Student: Which surface of the target does this binder cover?

Tutor: The target is an F420-dependent oxidoreductase family protein from Actinomycetes, possibly just one domain of it. The binder, a helical miniprotein of 78 residues, covers a strand, the final helix, the loop between them and the start of the chain. All structures and outcomes here come from computation, with no affinity measured.

Student: Here is the target: MLLPEQTVILTNSADEARAIGTDWLRAYLALPNYAKNLLRTGFSSDDLAQVSDRLFDAIIAWGDEEAVMRRVAEHQAAGADHVCVQVLLADQTAFPREQWRRLAAACNA

And the starting binder: MTERERLLGYFNTFVMLIIGSDSESVIRKATSLARKAARKAGLSYEEARQFLIYKNRNGLDDEVLKDILDALKKVYDN

Predicted structure:
């Protein structure tokens, strides 16, 4: 079962991706309907409590533009017509202008 | 998640692609997709403007706001 939005972090550093995304993911998991849905999908309570690598990588698309677009293509191959994208930054007071420029350029390829 | 919420997510994504792109073909396609999503959601211009401002409130400065409004003009211009 897919999340309502594909959350994206444009970095090739796994440590940076986890630093940016873990708190966001914990806030998402605090919503009971979403947590219950992930348990039904086959994640364990330990996956949710620990924010395991398995859970993180299943929910957050991170890497360069090509890695992210590969994840979008996987959703489309699984039957999604369109993919909603949300871009996260370390600086939560900034608009992700460069990230959208990079993603838009990748869509052209 | 409701169908309307899903359509709003698509709408935001397509508008952000309009703003981020230098390619006329990407802009045209994203504009067409944004129009389709807005129509299906029954999303008026004012509802779309308020939604995009709220959704993108982090770092919303005059430049980002201008880009949002320019994109909306494309989407809602007949």
């Amino acid at each position: 079962m897919l999340l309502p939005e594909q959350t994206v972090i444009l970095t090739n550093s796994a440590d940076e991706a986890r630093a940016i995304g873990t708190d966001w993911l914990r806030a998402y998991l605090a919503l009971p309907n979403y947590a219950k849905n992930l348990l039904r999908t086959g994640f364990s309570s330990d996956d949710l409590a620990q924010v395991s690598d398995r859970l993180f990588d299943a929910i957050i698309a991170w890497g360069d533009e090509e890695a992210v677009m590969r994840r979008v293509a996987e959703h489309q191959a699984a039957g999604a017509d369109h993919v909603c994208v949300q871009v996260l930054l370390a600086d939560q007071t900034a608009f992700p202008r460069e990230q959208w420029r990079r993603l838009a350029a990748a869509c052209n390829a | 998640m409701t169908e309307r919420e899903r359509l709003l997510g698509y709408f935001n994504t397509f508008v952000m692609l309009i703003i981020g792109s230098d390619s006329e073909s990407v802009i045209r396609k994203a504009t067409s997709l944004a129009r389709k999503a807005a129509r299906k959601a029954g999303l008026s211009y004012e509802e779309a403007r308020q939604f995009l401002i709220y959704k993108n409130r982090n770092g919303l400065d005059d430049e980002v706001l201008k880009d949002i409004l320019d994109a909306l003009k494309k989407v809602y211009d007949n």

How do they meet?

Tutor: The binder's first helix lies against target His82 to Val85, Phe95 and Trp100. Binder Asn58 and Gly59 hydrogen-bond to the backbone of the target loop, and binder Asp67 forms a salt bridge with target Arg97.

Student: The first variant changes binder glycine 9 to alanine and tyrosine 10 to serine. Gly9 grazes target Cys84, while Tyr10 packs against His82, Val83 and Cys84. What happens?

Tutor: The pair is predicted to improve binding and becomes the working design. Ala9 rests on Cys84, Ser10 hardly reaches it, and binder Lys55 loses its salt bridge to target Glu5. Alanine may steady the helix, or serine may relieve crowding, but neither mutation can be credited alone.

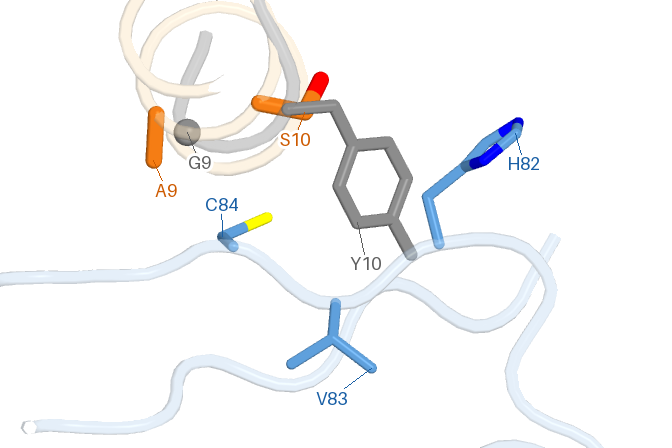
Tyrosine 10 to serine and glycine 9 to alanine beside target His82, Val83 and Cys84, with old side chains gray, new ones orange and target residues blue. Dashes in these pictures mark polar contacts in a single prediction; the description keeps to bonds found in a majority of the models.

Student: Binder Ser21, in a loop, just brushes target Ala104. What about serine 21 to leucine?

Tutor: It scores far below the working design and is dropped. No reliable binding arrangement emerges, so I can only infer that leucine is too large for the space.

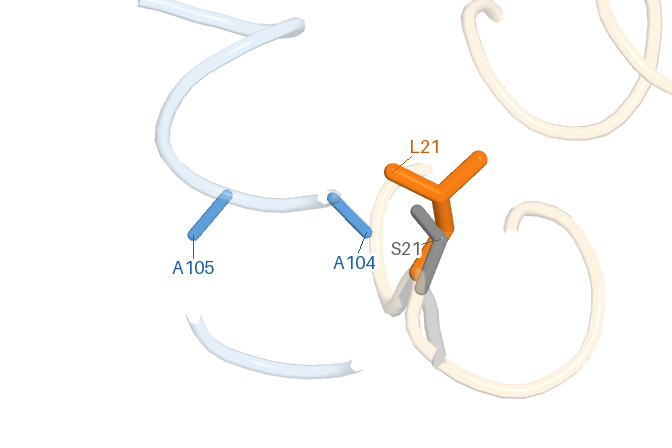
Serine 21 to leucine, with target Ala104 and Ala105.

Student: Binder Thr13 hydrogen-bonds to the backbone of target Val85 and leans on Trp100. And threonine 13 to valine?

Tutor: Predicted binding is about the same, so threonine stays. Valine gives up the hydrogen bond but packs against target Val83, Val85 and Trp100. It has nearly threonine's shape, and its nonpolar contacts may make up the loss.

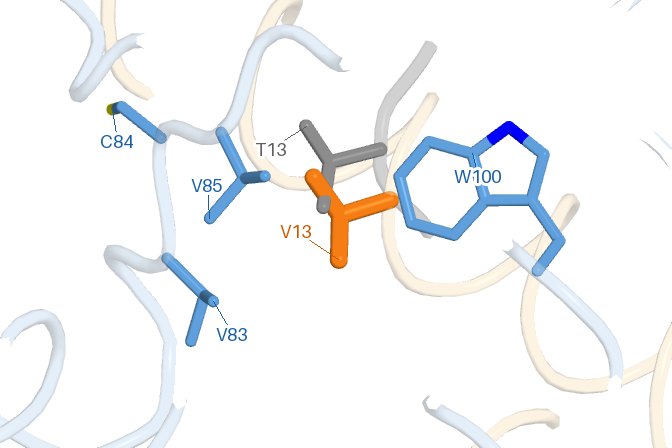
Threonine 13 to valine, with target Val83, Cys84, Val85 and Trp100.

Student: In the binder's third helix, Asn56 sits against target Phe95. How does asparagine 56 to tyrosine fare?

Tutor: It is predicted to impair binding severely, and we keep asparagine. Tyrosine touches target Phe95 and Pro96, but binder Asn58 loses its hydrogen bond to Gln92 and its contact with Thr93. The ring probably pushes the two loops apart.

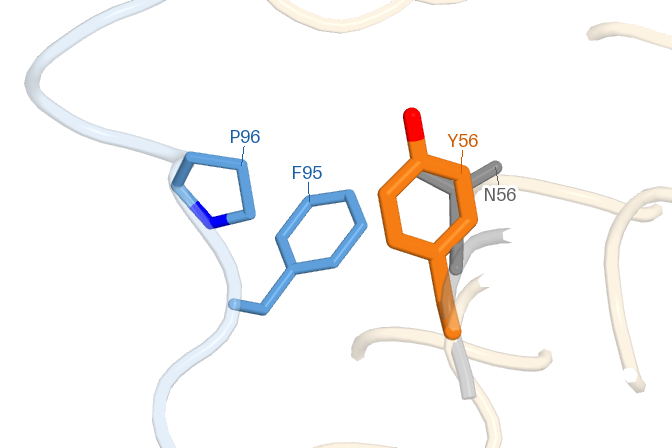
Asparagine 56 to tyrosine, with target Phe95 and Pro96.

Student: Back to binder Ser21 and its faint contact with target Ala104: serine 21 to alanine?

Tutor: This scores above the working design and replaces it. Ala21 still only brushes Ala104, but binder Leu17 now reaches target Cys107. Taken with the leucine result, this suggests a tight spot that suits a small nonpolar group.

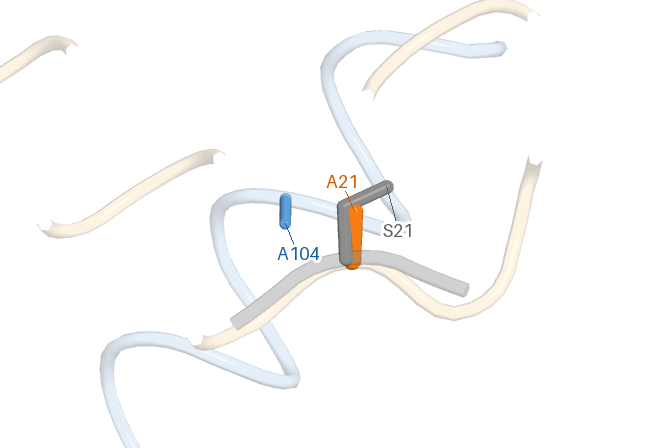
Serine 21 to alanine, with target Ala104.

Student: Binder Tyr54, in the third helix, has no lasting contact with the target. What does tyrosine 54 to asparagine do?

Tutor: The prediction hardly moves, and tyrosine stays. Asparagine makes no stable contact either, so this position appears to lie outside the interface.

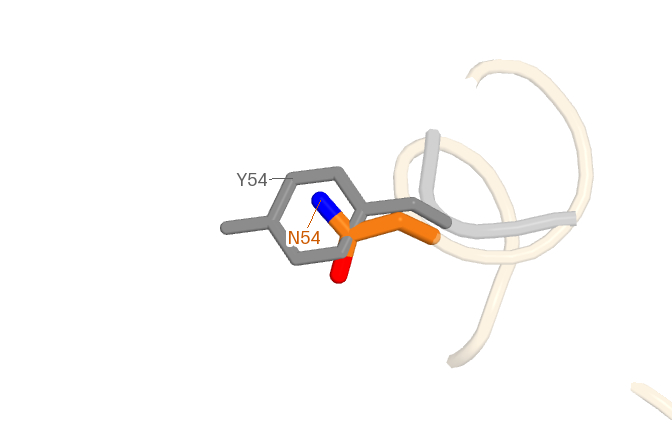
Tyrosine 54 to asparagine, with no target residue near enough to draw.

Student: Now two binder mutations together, serine 10 to histidine and serine 23 to leucine. Ser10 skims target His82 and Cys84, and Ser23, in a loop, rests on Asn108.

Tutor: That variant is predicted to impair binding, so both serines remain. His10 packs against His82 and Cys84, Leu23 loses hold of Asn108, and binder Thr13 stops packing on target Val85. Crowding at the strand or the lost polar partner for Asn108 could be responsible; the pair doesn't separate them.

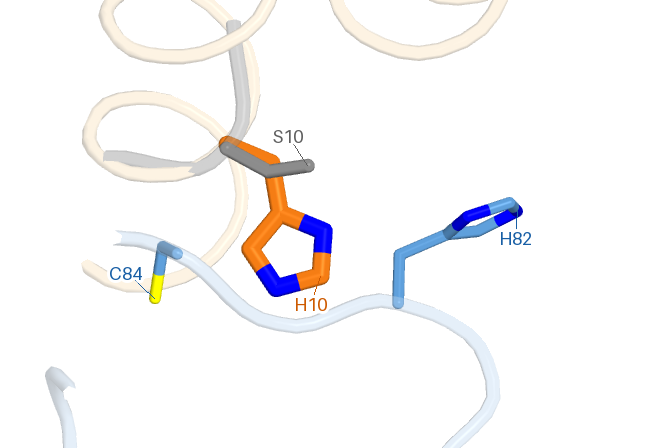
Serine 10 to histidine, with target His82 and Cys84.

Student: In the fourth helix, binder Glu63 lies against target Arg97. What about glutamate 63 to aspartate?

Tutor: It scores level with the working design and isn't kept. The shorter side chain scarcely reaches Arg97, which suggests that this contact contributes little.

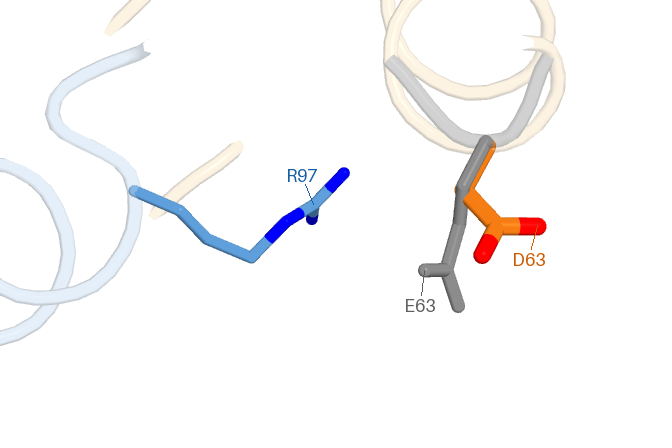
Glutamate 63 to aspartate, with target Arg97.

Student: Binder Glu3, early in the first helix, lightly touches target Met1 and Leu3. Does reversing its charge, glutamate 3 to lysine, matter?

Tutor: Not appreciably for predicted binding, so we keep glutamate. Lysine finds no consistent partner, and there seems to be little to lose at this edge.

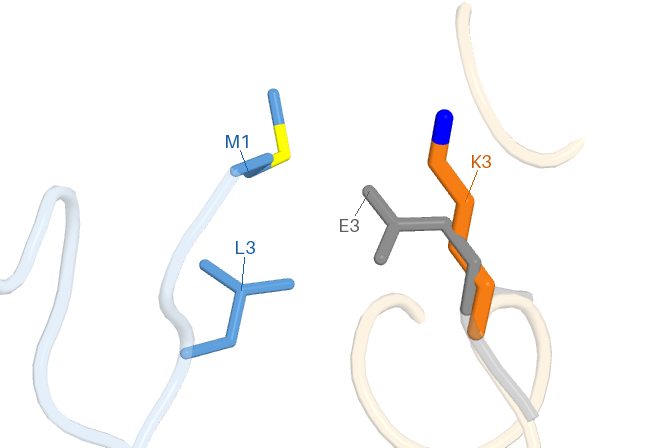
Glutamate 3 to lysine, with target Met1 and Leu3.

Student: Binder Leu17 packs against target Trp100, Ala104 and Cys107. What happens with leucine 17 to aspartate?

Tutor: The variant falls far below the working design and is discarded. The model cannot place this binder with confidence. Aspartate probably removes central hydrophobic packing and would bury a charge with nothing to pair it.

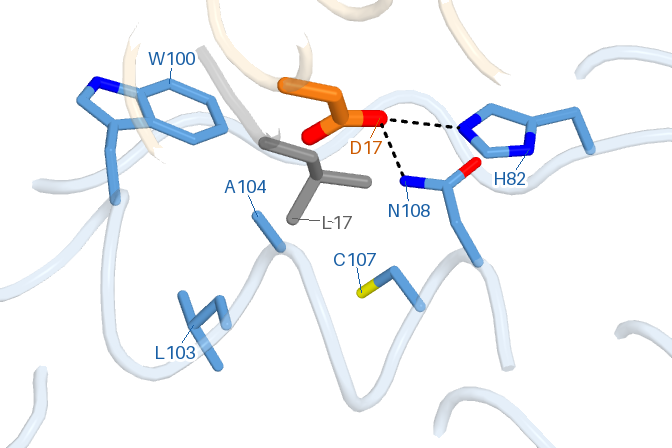
Leucine 17 to aspartate, with target His82, Trp100, Leu103, Ala104, Cys107 and Asn108.

Student: Binder Ala9 rests on target Cys84. And alanine 9 to methionine?

Tutor: Binding is predicted to be much the same, and alanine stays. Methionine also rests on Cys84, while binder Arg6 gains a hydrogen bond to the backbone of target Leu3. There seems to be room for the longer side chain, but no reward.

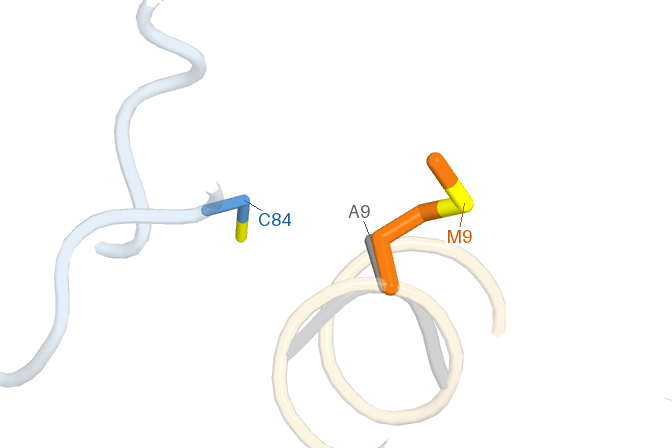
Alanine 9 to methionine, with target Cys84.

Student: Binder Thr13 hydrogen-bonds to target Val85 and packs against it and Trp100. What about threonine 13 to histidine?

Tutor: It is predicted to impair binding greatly, so threonine remains. Yet histidine touches target His82, Cys84, Val85 and Trp100, and hydrogen-bonds to the backbones of Val83 and Val85. Those contacts don't explain the drop. Since valine is tolerated, I suspect the site needs a compact side chain.

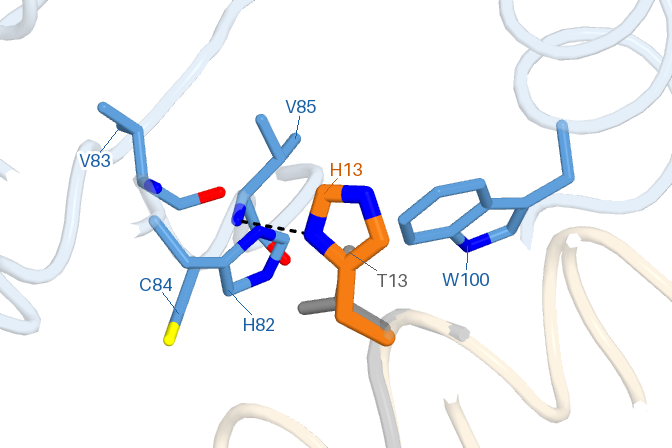
Threonine 13 to histidine, with target His82, Val83, Cys84, Val85 and Trp100.

Student: Binder Asn58 hydrogen-bonds to the backbone of target Gln92 and lies on Thr93. How does asparagine 58 to aspartate compare?

Tutor: It scores about even and isn't adopted. Aspartate lacks the amide's hydrogen-bond donor and only skims target Gln92 to Phe95. Gains elsewhere may compensate: binder Ser10 hydrogen-bonds to the target Val83 backbone, and binder Lys55 regains its salt bridge with Glu5.

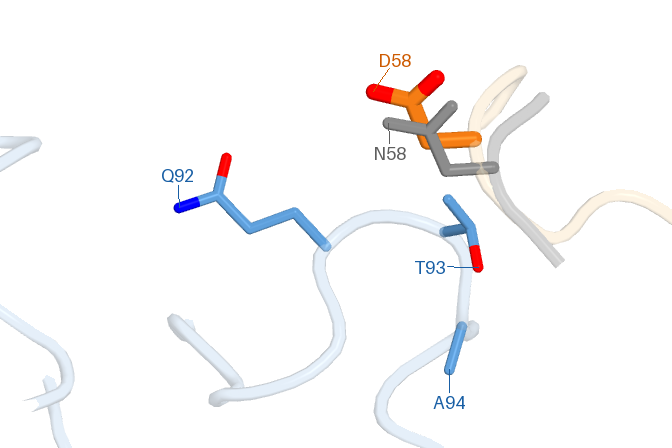
Asparagine 58 to aspartate, with target Gln92, Thr93 and Ala94.

Student: Again at binder Glu3, grazing target Met1 and Leu3: glutamate 3 to leucine?

Tutor: There is no real change in the prediction, and glutamate stays. Leucine grazes the same two residues. With acidic, basic and nonpolar side chains scoring alike, this position seems indifferent to chemistry.

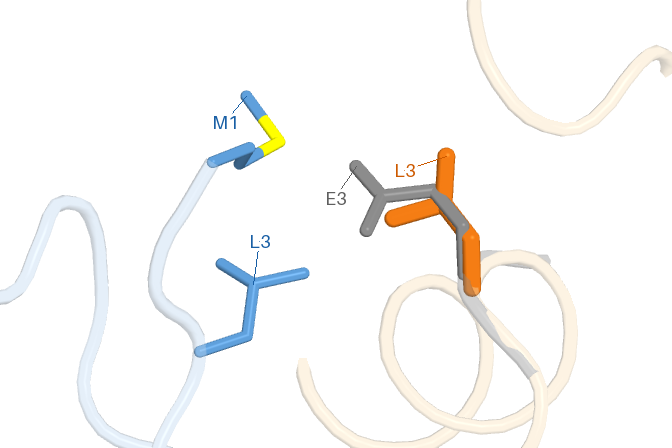
Glutamate 3 to leucine, with target Met1 and Leu3.

Student: Binder Met16 packs against target Phe95 and Trp100. What does methionine 16 to tyrosine do?

Tutor: It scores far below the working design, which keeps methionine. Tyrosine touches both rings, but binder Thr13 loses its packing on target Val85, Leu17 its contact with Cys107, and Asn58 its hydrogen bond to Gln92. A flexible methionine probably fits where a rigid ring displaces its neighbours.

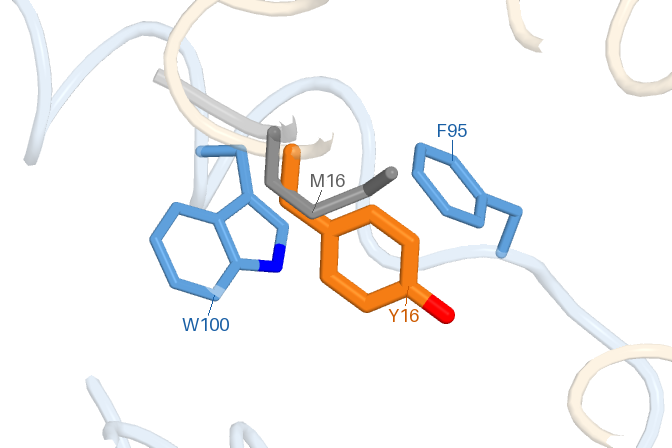
Methionine 16 to tyrosine, with target Phe95 and Trp100.

Student: And glutamate 63 to tyrosine, where the binder leans on target Arg97?

Tutor: Predicted binding is essentially unchanged, so glutamate remains. Tyrosine makes only a glancing contact with Arg97. Together with the aspartate variant, this suggests that neither charge nor size matters much here.

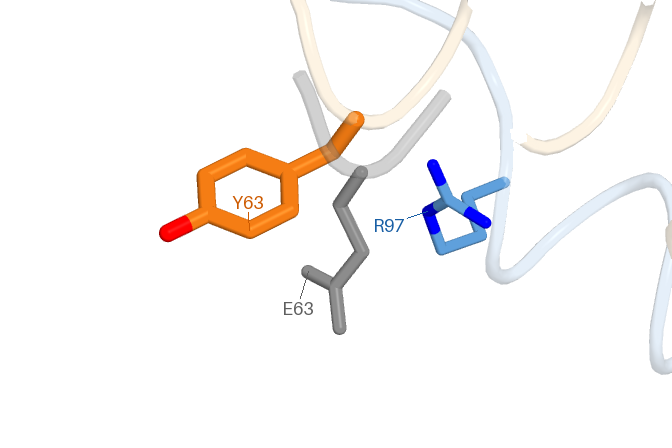
Glutamate 63 to tyrosine, with target Arg97.

Student: Binder Leu7 packs against target Leu3. What about leucine 7 to isoleucine?

Tutor: The two score alike, and leucine is retained. Isoleucine has a lighter contact with Leu3, and binder Leu17 slips off target Cys107. Neither contact appears decisive.

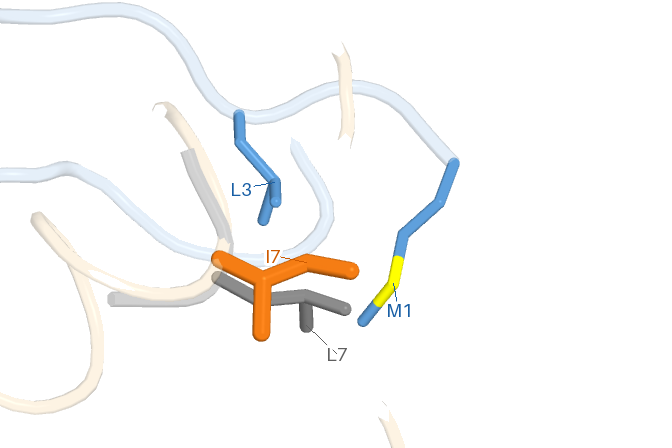
Leucine 7 to isoleucine, with target Met1 and Leu3.

Student: In the second helix, binder Leu33 just reaches target His82. And leucine 33 to isoleucine?

Tutor: This mutation is predicted to improve binding and joins the working design. Ile33 packs against His82. Elsewhere, binder Thr13 gains contact with target Cys84 and binder Leu17 with Leu103, and binder Asn58 forms a backbone-to-backbone hydrogen bond with Phe95. The different branching may let the whole binder sit more snugly.

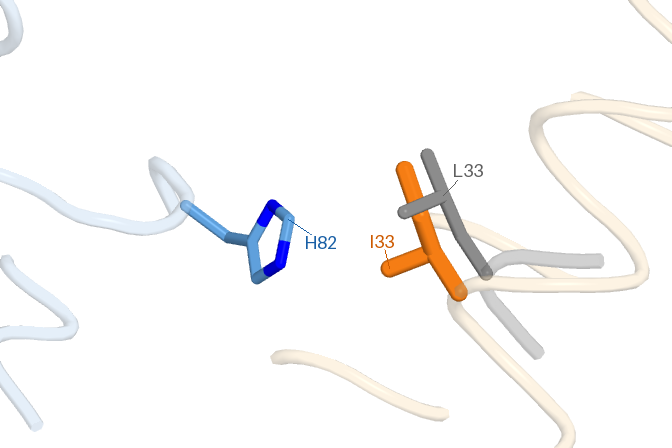
Leucine 33 to isoleucine, with target His82.

Student: Which design is best overall?

Tutor: That one, carrying Ala9, Ser10, Ala21 and Ile33. It scores far above the start, and its interface is predicted with confidence.

Its sequence is: MTERERLLASFNTFVMLIIGADSESVIRKATSIARKAARKAGLSYEEARQFLIYKNRNGLDDEVLKDILDALKKVYDN

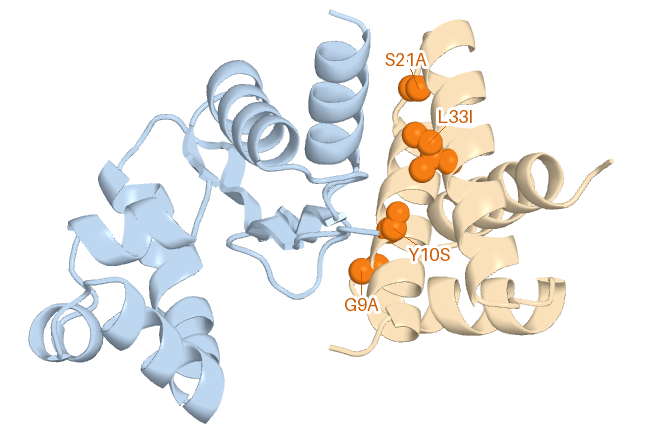
The whole final complex, with the target pale blue, the binder pale orange and the side chains that differ from the start as orange spheres.

Student: So what does this target want from a binder?

Tutor: The predictions favor a closely fitted, largely nonpolar face on the first helix. That means compact threonine or valine at binder position 13 against target Val85 and Trp100, flexible methionine at 16 against Phe95 and Trp100, and leucine at 17 against Trp100, Leu103, Ala104 and Cys107.

Around that core, they favor alanine at binder position 21, isoleucine at 33 against target His82, and asparagine at 56 beside Phe95. Alanine at 9 with serine at 10 is supported as a pair. Binder Ser23 hydrogen-bonds to target Asn108, Gly59 to Thr93, and Asp67 pairs with Arg97, though none is tested alone. Positions 3, 7, 9, 54, 58 and 63 tolerate the single substitutions tried.

The things to avoid are a negative charge at 17, leucine at 21, and rings at 13, 16 or 56. On this surface, a larger side chain can add contacts and still impair predicted binding.